Designing an antibody against an MqsA family antitoxin

How does an antibody cover greasy side chains when charged ones lie right beside them? That is the problem posed by this site on a bacterial MqsA family antitoxin, from a type II toxin-antitoxin system. Its loops, strands and helix mix leucine, isoleucine and valine with glutamate, lysine and arginine.

Target sequence: MKCVICKQGQTHSGMTSVILERGKTTVVIKDVPAEVCENCGEYYLSEEVTEKVQELAEQAVRHGVEIEVLRYAA

Starting antibody Fv: VH: EVQLVQSGAEVKKPGASVKVSCKASGYFITLHLHHWVRQAPGQGLEWIGGILSRNGRTIYRRKFQGRVTMTADTSTSTVYMELSSLRSEDTAVYYCARFAGYYFDYWGQGTLVTVSS VL: DVQVTQSPSSLSASVGDRVTITCRSSQSLVDDDDKNLLSWYLHKPGKAPQLLIYEASNRASGVPDRFSGSGSGTDFTLTISSLQPEDFATYYCMQDYTIDTTFGQGTKVEIK

Folding the sequences together gives this model.
């Protein structure tokens, strides 16, 4: 698809790490499926993937630890 | 539940600036682009620009470039739009919207900005 | 600059009528993934716009099935199969194919 922020490059299927922070907690989610722009390197998650990433991050925040690293497919 | 709640109505004089806030709940704003759209009295919807909330990258409609600044504060889950050098033509209701692919799935309630001498 | 033009600018209709609104783009809105980058919104005074149709033909979640979108390339149609009292509003198409996102001028649907 065409990159929505730079509007000059095409995106391709790939993987990315997603980092989310809330309060004292940092959540790193590895191997997240994404569309990645060839020109600017921005990544875009599908609606399904975004919902799962949000769910994983909210669960990790509730654990009350300072950092949690997990894989998308785990 | 996803919600976007905007700051209240503003009355400004020509030449002033206005900063409208849009507080998000129910999701992490770092995962989305957020856009601003306005509607002047008797006019249709007009896109202003957007911001990728995780890194602050912006794209502005050419007519607003130089007068608009969009920012995001992930710690407060809030996006902002500031419009400077206000004119009477900038009187409008300003909406924030969450971007989903190539369309806007959730919108704020709107903020009326009135520019009058 | 991509222009999108709606037709008609306004119409009067009764509850139960079938309503058709067209949106025409100055250039094709088909991307490299064969997606038509055209969406439809409903807007009532004092309320936020509401997404109806995305990618020309996909109904958004919670939108009644009386709303449908069709078309491709440069010509697009929103159809309301049986108009309901809550459907009197202004309708906008939007393209997001180019760097500047643009809305049509709107179509006001009024009660007859």
């Amino acid at each position: 698809m065409k990159c929505v922020i730079c509007k000059q490059g095409q995106t391709h299927s790939g993987m990315t790490s997603v980092i989310l922070e809330r309060g004292k907690t940092t959540v790193v989610i590895k191997d997240v499926p994404a569309e990645v722009c060839e020109n600017c390197g921005e990544y875009y998650l599908s609606e399904e993937v975004t919902e799962k990433v949000q769910e994983l991050a909210e669960q990790a925040v509730r654990h009350g630890v300072e950092i949690e690293v997990l894989r998308y497919a785990a | 539940e996803v919600q976007l709640v905007q700051s209240g109505a503003e009355v400004k004089k020509p030449g002033a600036s206005v900063k409208v806030s849009c507080k998000a709940s129910g999701y992490f704003i770092t995962l989305h682009l957020h856009h601003w759209v306005r509607q002047a009295p008797g006019q249709g919807l007009e896109w202003i620009g957007g911001i990728l909330s995780r890194n602050g990258r912006t794209i502005y409609r050419r007519k607003f470039q130089g007068r608009v600044t969009m920012t995001a504060d992930t710690s407060t889950s809030t996006v902002y739009m500031e419009l400077s050098s206000l004119r009477s033509e900038d009187t409008a209701v300003y909406y924030c919207a969450r971007f989903a692919g190539y369309y806007f799935d959730y919108w704020g309630q709107g903020t009326l900005v009135t520019v009058s001498s | 600059d991509v222009q999108v033009t709606q037709s008609p600018s306004s119409l009067s209709a009764s509850v139960g009528d079938r309503v058709t609104i067209t949106c025409r783009s100055s250039q094709s809105l088909v991307d490299d993934d064969d997606k038509n980058l055209l969406s439809w919104y409903l807007h009532k005074p004092g309320k936020a716009p509401q997404l109806l149709i995305y990618e020309a033909s996909n109904r958004a979640s919670g939108v009644p099935d009386r709303f449908s979108g069709s078309g491709s390339g440069t010509d697009f149609t929103l159809t309301i199969s049986s108009l309901q009292p809550e459907d009197f509003a202004t309708y906008y198409c939007m393209q997001d194919y180019t760097i500047d996102t643009t809305f049509g001028q709107g179509t006001k649907v009024e009660i007859k």

Numbering runs sequentially along each chain. Each design is compared with its parent, the best design so far. No experiment stands behind these structures or binding outcomes; all are computed predictions.

1. Heavy-chain Tyr102, in CDR-H3, rests against target Met1, while light-chain Asp96, in CDR-L3, has no steady contact. Is predicted binding preserved, improved or reduced following Tyr102 to Phe and Asp96 to Gly? Result: reduced, so the parent stays. Neither new residue holds the target, and heavy-chain Leu33 loses target Ile5 and Tyr44. The thinner interface may explain the decline, but neither edit can be singled out.

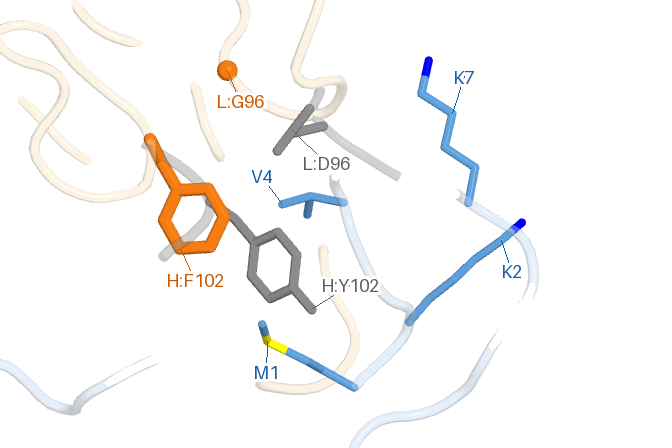
Heavy-chain Tyr102 to Phe and light-chain Asp96 to Gly, with old side chains gray, new ones orange, and target Met1, Lys2, Val4 and Lys7 blue. Only one of the repeated predictions is pictured each time, with dashes for its possible hydrogen bonds; the text counts only contacts that most of the models share.

2. In CDR-H1, heavy-chain Tyr27 grazes target Arg22 and Gln54, and heavy-chain Leu31 nestles against target Leu20, Thr50, Val53 and Gln54. Is predicted binding better after Tyr27 to Asp and Leu31 to Phe, or not? Result: not; it is far worse. The antibody cannot be placed confidently on the target, so no contacts are available to explain why.

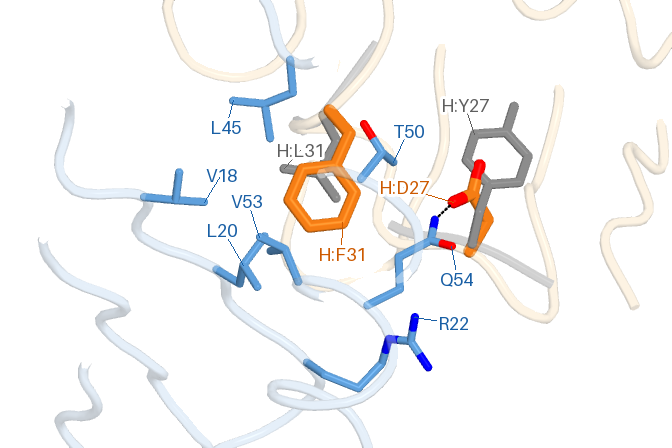
Heavy-chain Tyr27 to Asp and Leu31 to Phe, with target Leu20, Arg22, Val53 and Gln54.

3. Heavy-chain Ala100, in CDR-H3, makes no lasting contact. What is the expected binding outcome of Ala100 to His? Result: probably improved binding, and this becomes the parent. The histidine lies against Glu47 in the target helix, and heavy-chain Ile59 gains target Ile5, though contacts with target Tyr44 and Met1 lapse. A larger polar side chain plausibly suits an acidic neighbor that alanine cannot reach.

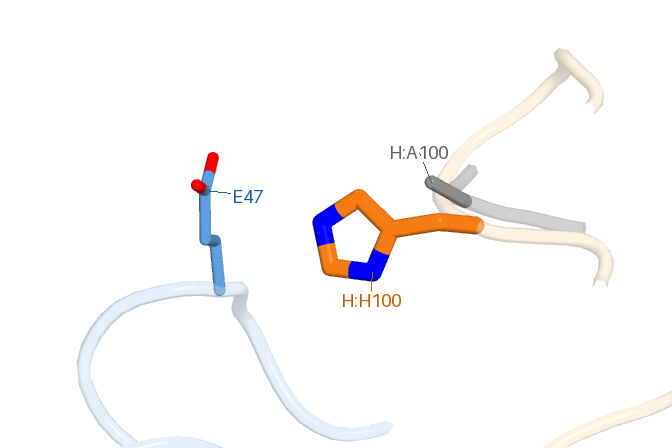
Heavy-chain Ala100 to His, with target Glu47.

4. Heavy-chain Tyr27 still skims target Arg22 and Gln54, and heavy-chain Leu31 meets target Leu20, Val53 and Gln54. Would Tyr27 to Asp with Leu31 to Tyr be a step backward? Result: yes, predicted binding worsens sharply. Asp27 makes a backbone hydrogen bond to target Arg22, and Tyr31 touches target Leu20, Leu45, Thr50 and Val53, which hardly explains the loss. As in design 2, the aspartate, the bulky ring or both could be responsible.

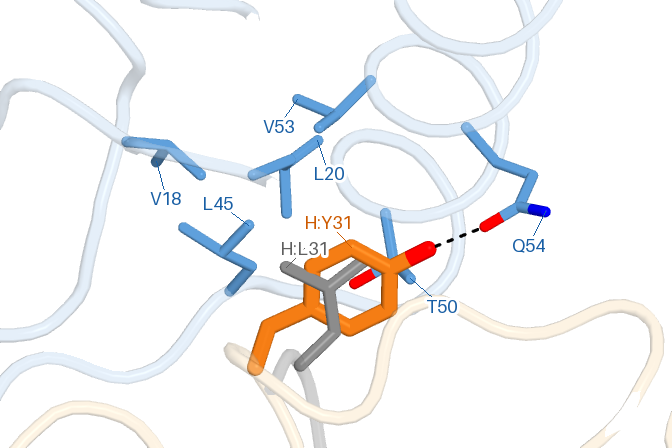
Heavy-chain Leu31 to Tyr, with target Leu20, Leu45, Thr50 and Val53.

5. Heavy-chain Arg54, in CDR-H2, forms a salt bridge with target Glu42 and lies against target Tyr43, hydrogen-bonding to its backbone. Heavy-chain Tyr103 has no steady contact. Would skipping Arg54 to Leu with Tyr103 to Phe mean missing a better binder? Result: no, predicted binding declines. Leu54 touches target Val18 and Tyr43, while Phe103 remains unengaged. Greasy contact probably fails to repay the lost polar bonds, although the edits are not tested separately.

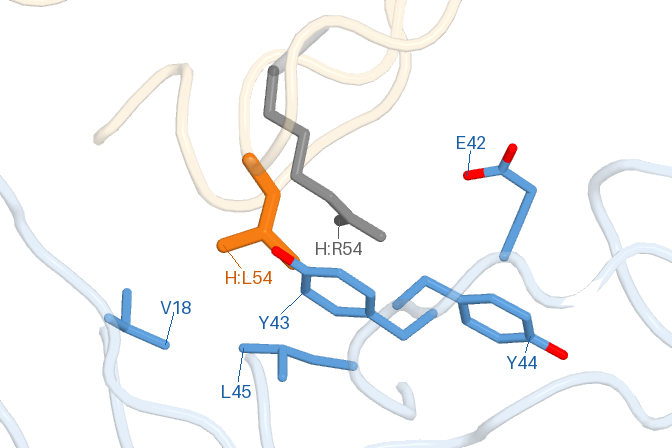
Heavy-chain Arg54 to Leu, with target Val18, Glu42 and Tyr43.

6. Light-chain Asp31, in CDR-L1, has no regular partner on the target. Is modelled binding preserved, improved or reduced following Asp31 to Leu? Result: greatly reduced. The leucine reaches target Lys2, and little is lost elsewhere. The contacts do not account for so large a drop.

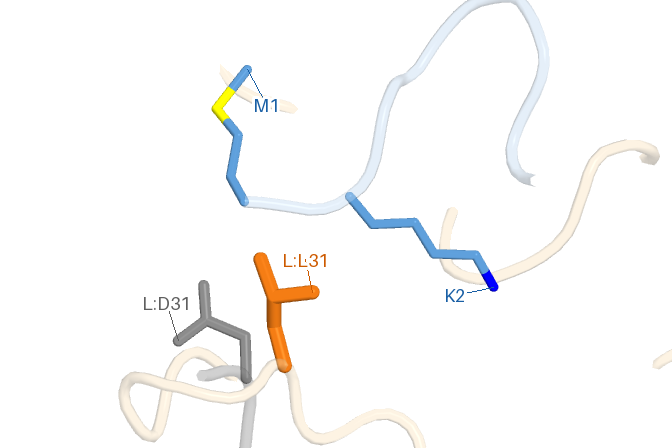
Light-chain Asp31 to Leu, with target Met1 and Lys2.

7. Heavy-chain Thr30, in CDR-H1, brushes target Ile19 and Leu20, and heavy-chain Ile59, in CDR-H2, leans on target Ile5. Is predicted binding better after Thr30 to Tyr and Ile59 to Val, or not? Result: not; it is much worse. Tyr30 covers target Val18 through Leu20 and hydrogen-bonds to the Ile19 backbone, while Val59 scarcely reaches target Ile5. Bulk beside the target strand or looser packing on Ile5 could be the cost.

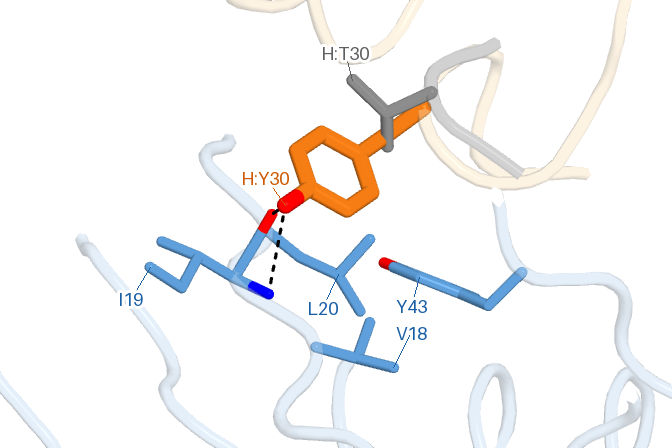
Heavy-chain Thr30 to Tyr, with target Val18, Ile19 and Leu20.

8. Heavy-chain Phe28, in CDR-H1, spans target Leu20, Arg22, Gln54, Ala57 and Glu58, and heavy-chain Phe99, in CDR-H3, touches target Val4. What is the expected outcome of Phe28 to Tyr and Phe99 to Gln? Result: probably improved binding, and both edits carry forward. Tyr28 keeps the ring's contacts, adds target Glu21, and hydrogen-bonds to target Glu58 and, through its backbone, Gln54. Gln99 still meets target Val4. A hydroxyl plausibly suits this patch's polar rim, though either edit may contribute.

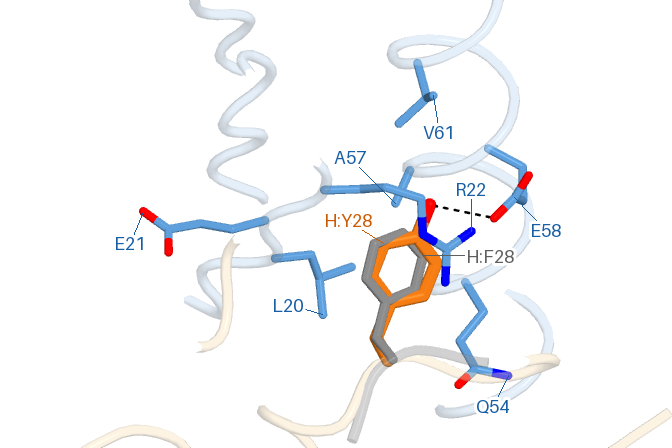
Heavy-chain Phe28 to Tyr, with target Leu20, Arg22, Gln54 and Glu58.

9. Heavy-chain Gly101 just grazes target Val4. Heavy-chain Tyr102 now lies against target Lys2 and Val4, hydrogen-bonding to the Lys2 backbone. Would Gly101 to Leu with Tyr102 to Phe be a step backward? Result: no, a predicted step forward, and the new parent. Leu101 reaches target Met1, and Phe102 spreads across target Lys2, Cys3, Val4 and Lys7. Broader nonpolar packing likely outweighs the lost hydrogen bond. Phe102 also appears in design 1, so the accompanying residues seem to matter.

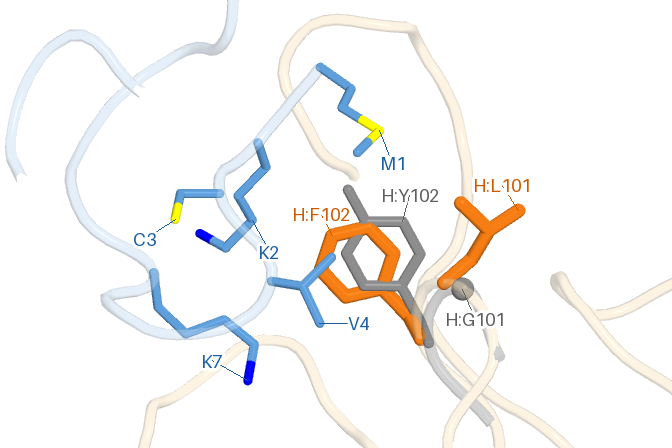
Heavy-chain Gly101 to Leu and Tyr102 to Phe, with target Met1 through Val4 and Lys7.

10. Heavy-chain Tyr28 bridges the target's strand and helix, with hydrogen bonds to target Arg22, Gln54 and Glu58. Would dropping Tyr28 to His from the panel mean missing a better binder? Result: no, predicted binding falls steeply. His28 retains target Leu20, Arg22 and Gln54, but loses Glu21, Ala57, Glu58 and the hydrogen bond to Arg22. The smaller ring apparently cannot span the patch.

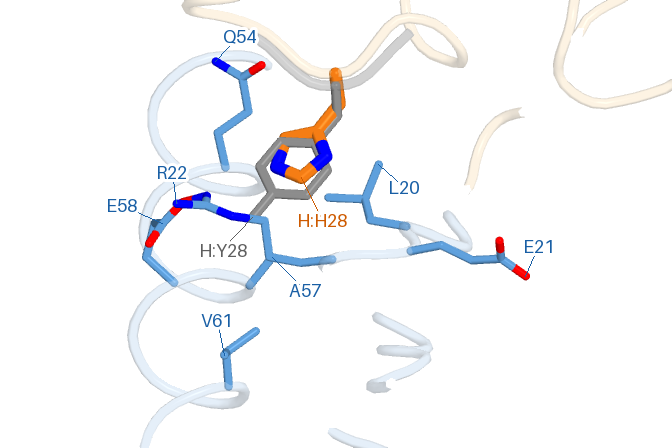
Heavy-chain Tyr28 to His, with target Leu20, Arg22, Gln54 and Glu58.

11. Heavy-chain Tyr103, in CDR-H3, has no steady hold on the target. Is predicted binding preserved, improved or reduced following Tyr103 to His? Result: preserved, and the parent stays. Histidine is equally unengaged, which probably explains the tolerance.

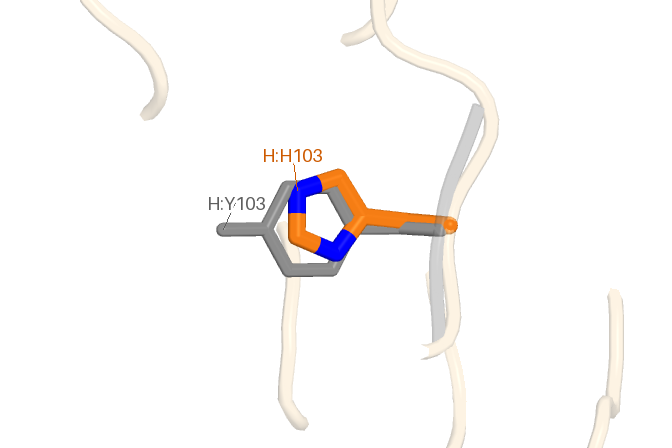
Heavy-chain Tyr103 to His, with no target residue close enough to draw.

12. Heavy-chain Phe102 covers target Lys2, Cys3, Val4 and Lys7. Is modelled binding better after Phe102 to Arg, or not? Result: not; it is worse. Arginine keeps target Lys2 and Val4 and hydrogen-bonds to the Lys2 backbone, but gives up Cys3 and Lys7. A flexible, positive side chain likely fits this lysine-bearing loop less well than a flat, neutral ring.

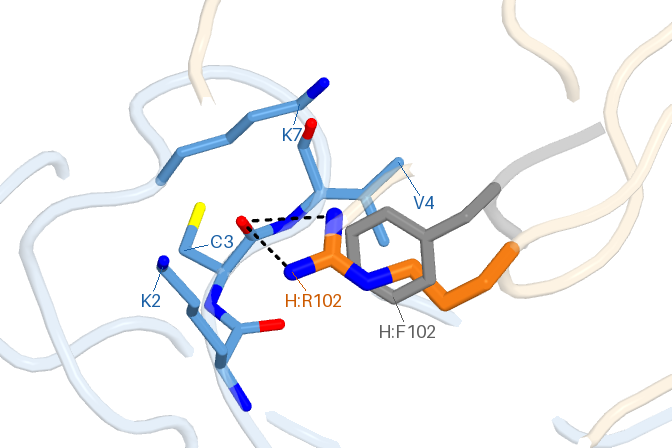
Heavy-chain Phe102 to Arg, with target Lys2, Cys3, Val4 and Lys7.

13. Heavy-chain Asn55, in CDR-H2, hydrogen-bonds to target Glu42, and light-chain Asp96 now forms a salt bridge with target Lys7. What is the expected outcome of Asn55 to Glu and Asp96 to His? Result: probably much diminished binding. Glu55 puts negative charge beside target Glu42, and His96 makes no steady contact. Repulsion and the broken salt bridge are both plausible causes.

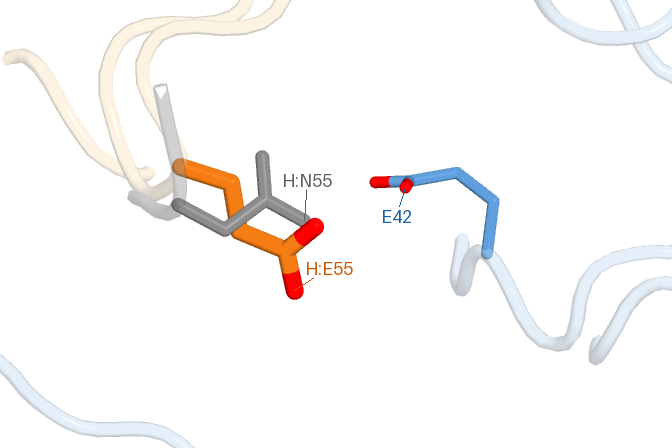
Heavy-chain Asn55 to Glu, with target Glu42.

14. Heavy-chain Tyr28 stretches from target Leu20 and Arg22 to Glu58, while light-chain Asp32, in CDR-L1, hydrogen-bonds to target Gln10. Would Tyr28 to Gln with Asp32 to Tyr be a step backward? Result: yes, predicted binding worsens. Gln28 holds only target Leu20 and Gln54. Tyr32 touches target Met1, Lys2 and Gln10 but lacks the hydrogen bond. Shrunken coverage at heavy-chain position 28 echoes design 10, although the light-chain edit clouds the comparison.

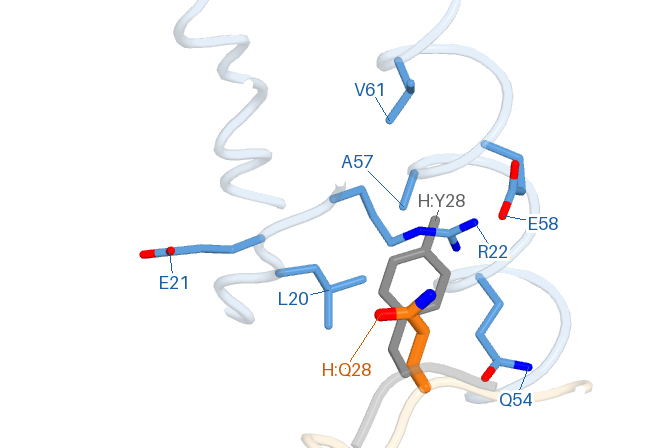
Heavy-chain Tyr28 to Gln, with target Leu20, Arg22, Gln54 and Glu58.

15. Heavy-chain His100 hydrogen-bonds to target Glu47, and light-chain Asp31 now rests on target Lys2. Would leaving out His100 to Tyr with Asp31 to Trp mean missing a better binder? Result: no, predicted binding is about the same, and the parent stays. Tyr100 only brushes target Glu47, and Trp31 keeps target Lys2. The edits may offset each other, but the outcome cautions against blaming design 6 on lost charge alone.

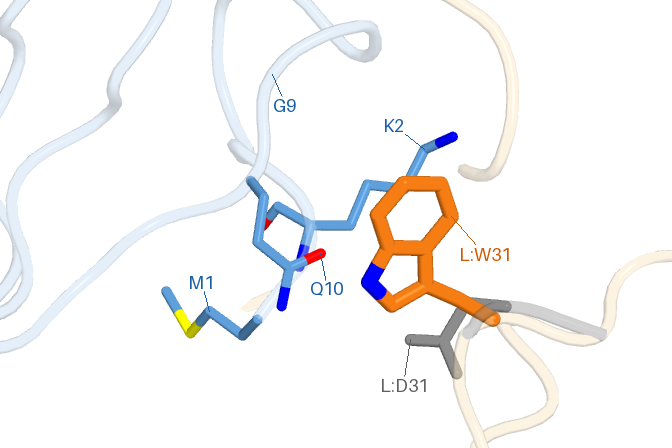
Light-chain Asp31 to Trp, with target Met1, Lys2 and Gln10.

16. Light-chain Ile99, in CDR-L3, lightly touches target Ile5, Cys6 and Lys7. Is computed binding preserved, improved or reduced following Ile99 to Ser? Result: preserved, with no change of parent. Serine skims the same residues, suggesting that isoleucine's bulk contributes little here.

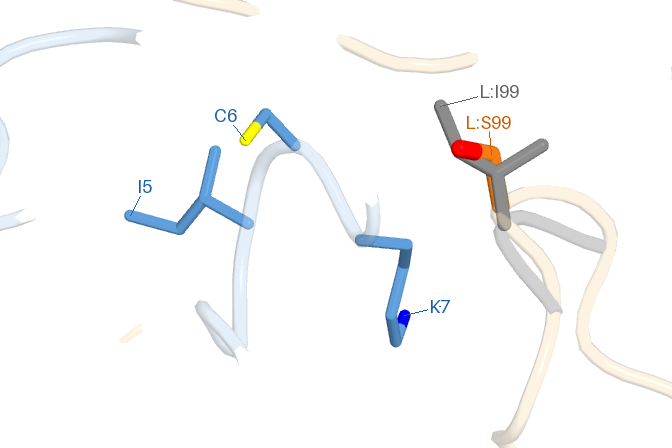
Light-chain Ile99 to Ser, with target Ile5, Cys6 and Lys7.

17. Light-chain Ile99 again starts at the fringe of target Ile5, Cys6 and Lys7. Is predicted binding better after Ile99 to Gln, or not? Result: not better; about unchanged, so isoleucine stays. Glutamine lies against target Cys6 and Lys7 and hydrogen-bonds to the Cys6 backbone. That bond may merely replace one with water.

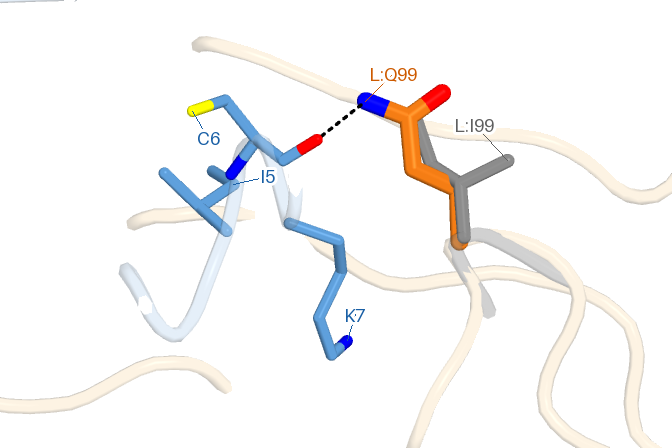
Light-chain Ile99 to Gln, with target Ile5, Cys6 and Lys7.

18. Heavy-chain Thr30 now hydrogen-bonds to the backbone of target Ile19. What is the expected outcome of Thr30 to Leu? Result: probably diminished binding. Leucine touches target Leu20 but has no hydroxyl for that bond, and heavy-chain Tyr27 loses its backbone bond to target Arg22. A small polar residue seems to suit this strand, consistent with design 7.

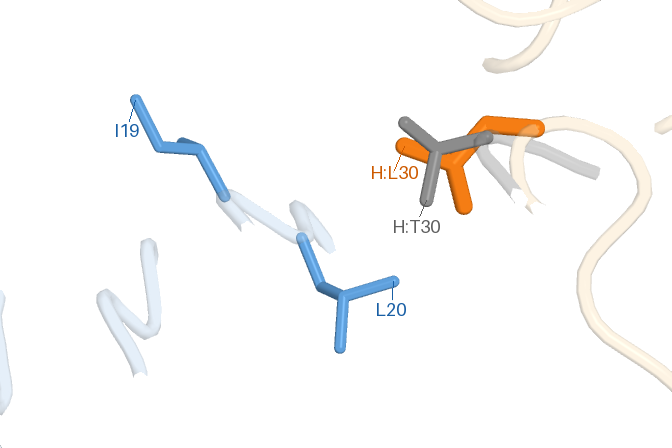
Heavy-chain Thr30 to Leu, with target Ile19 and Leu20.

The best overall is design 9, with a confidently modelled interface and predicted binding far better than the start. It carries heavy-chain Phe28 to Tyr, Phe99 to Gln, Ala100 to His, Gly101 to Leu and Tyr102 to Phe, and its light chain is unchanged.

Final sequence: VH: EVQLVQSGAEVKKPGASVKVSCKASGYYITLHLHHWVRQAPGQGLEWIGGILSRNGRTIYRRKFQGRVTMTADTSTSTVYMELSSLRSEDTAVYYCARQHLFYFDYWGQGTLVTVSS VL: DVQVTQSPSSLSASVGDRVTITCRSSQSLVDDDDKNLLSWYLHKPGKAPQLLIYEASNRASGVPDRFSGSGSGTDFTLTISSLQPEDFATYYCMQDYTIDTTFGQGTKVEIK

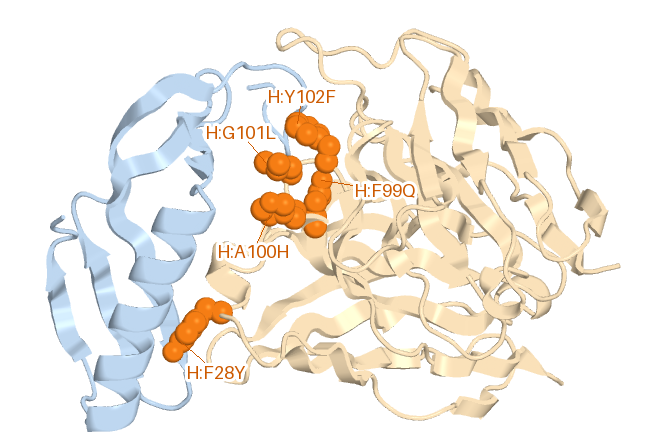
The whole final complex, with the target pale blue, the binder pale orange and side chains that differ from the start as orange spheres.

What does this target want? Across its strand and helix, the predictions favor a large aromatic ring with a polar tip, heavy-chain Tyr28, supported by small, hydrogen-bonding Thr30 and aliphatic Leu31. Over the target's amino-terminal loop, they favor the nonpolar pair of heavy-chain Leu101 and Phe102, with heavy-chain Leu33, Leu52 and Ile59 gathered around target Ile5. They also favor complementary partners for the charges: heavy-chain Arg54 and Asn55 at target Glu42, heavy-chain His100 rather than alanine at target Glu47, and light-chain Asp96 at target Lys7. Several of these preferences rest on paired edits or contacts alone.

The predictions disfavor smaller side chains at heavy-chain position 28, bulky ones at 30 and arginine at 102, as well as leucine at light-chain position 31. Paired edits also warn against an acid facing target Glu42, and against combining heavy-chain Asp27 with an aromatic residue at 31. Heavy-chain position 103 and light-chain position 99 tolerate the edits tried there singly, but offer no predicted gain.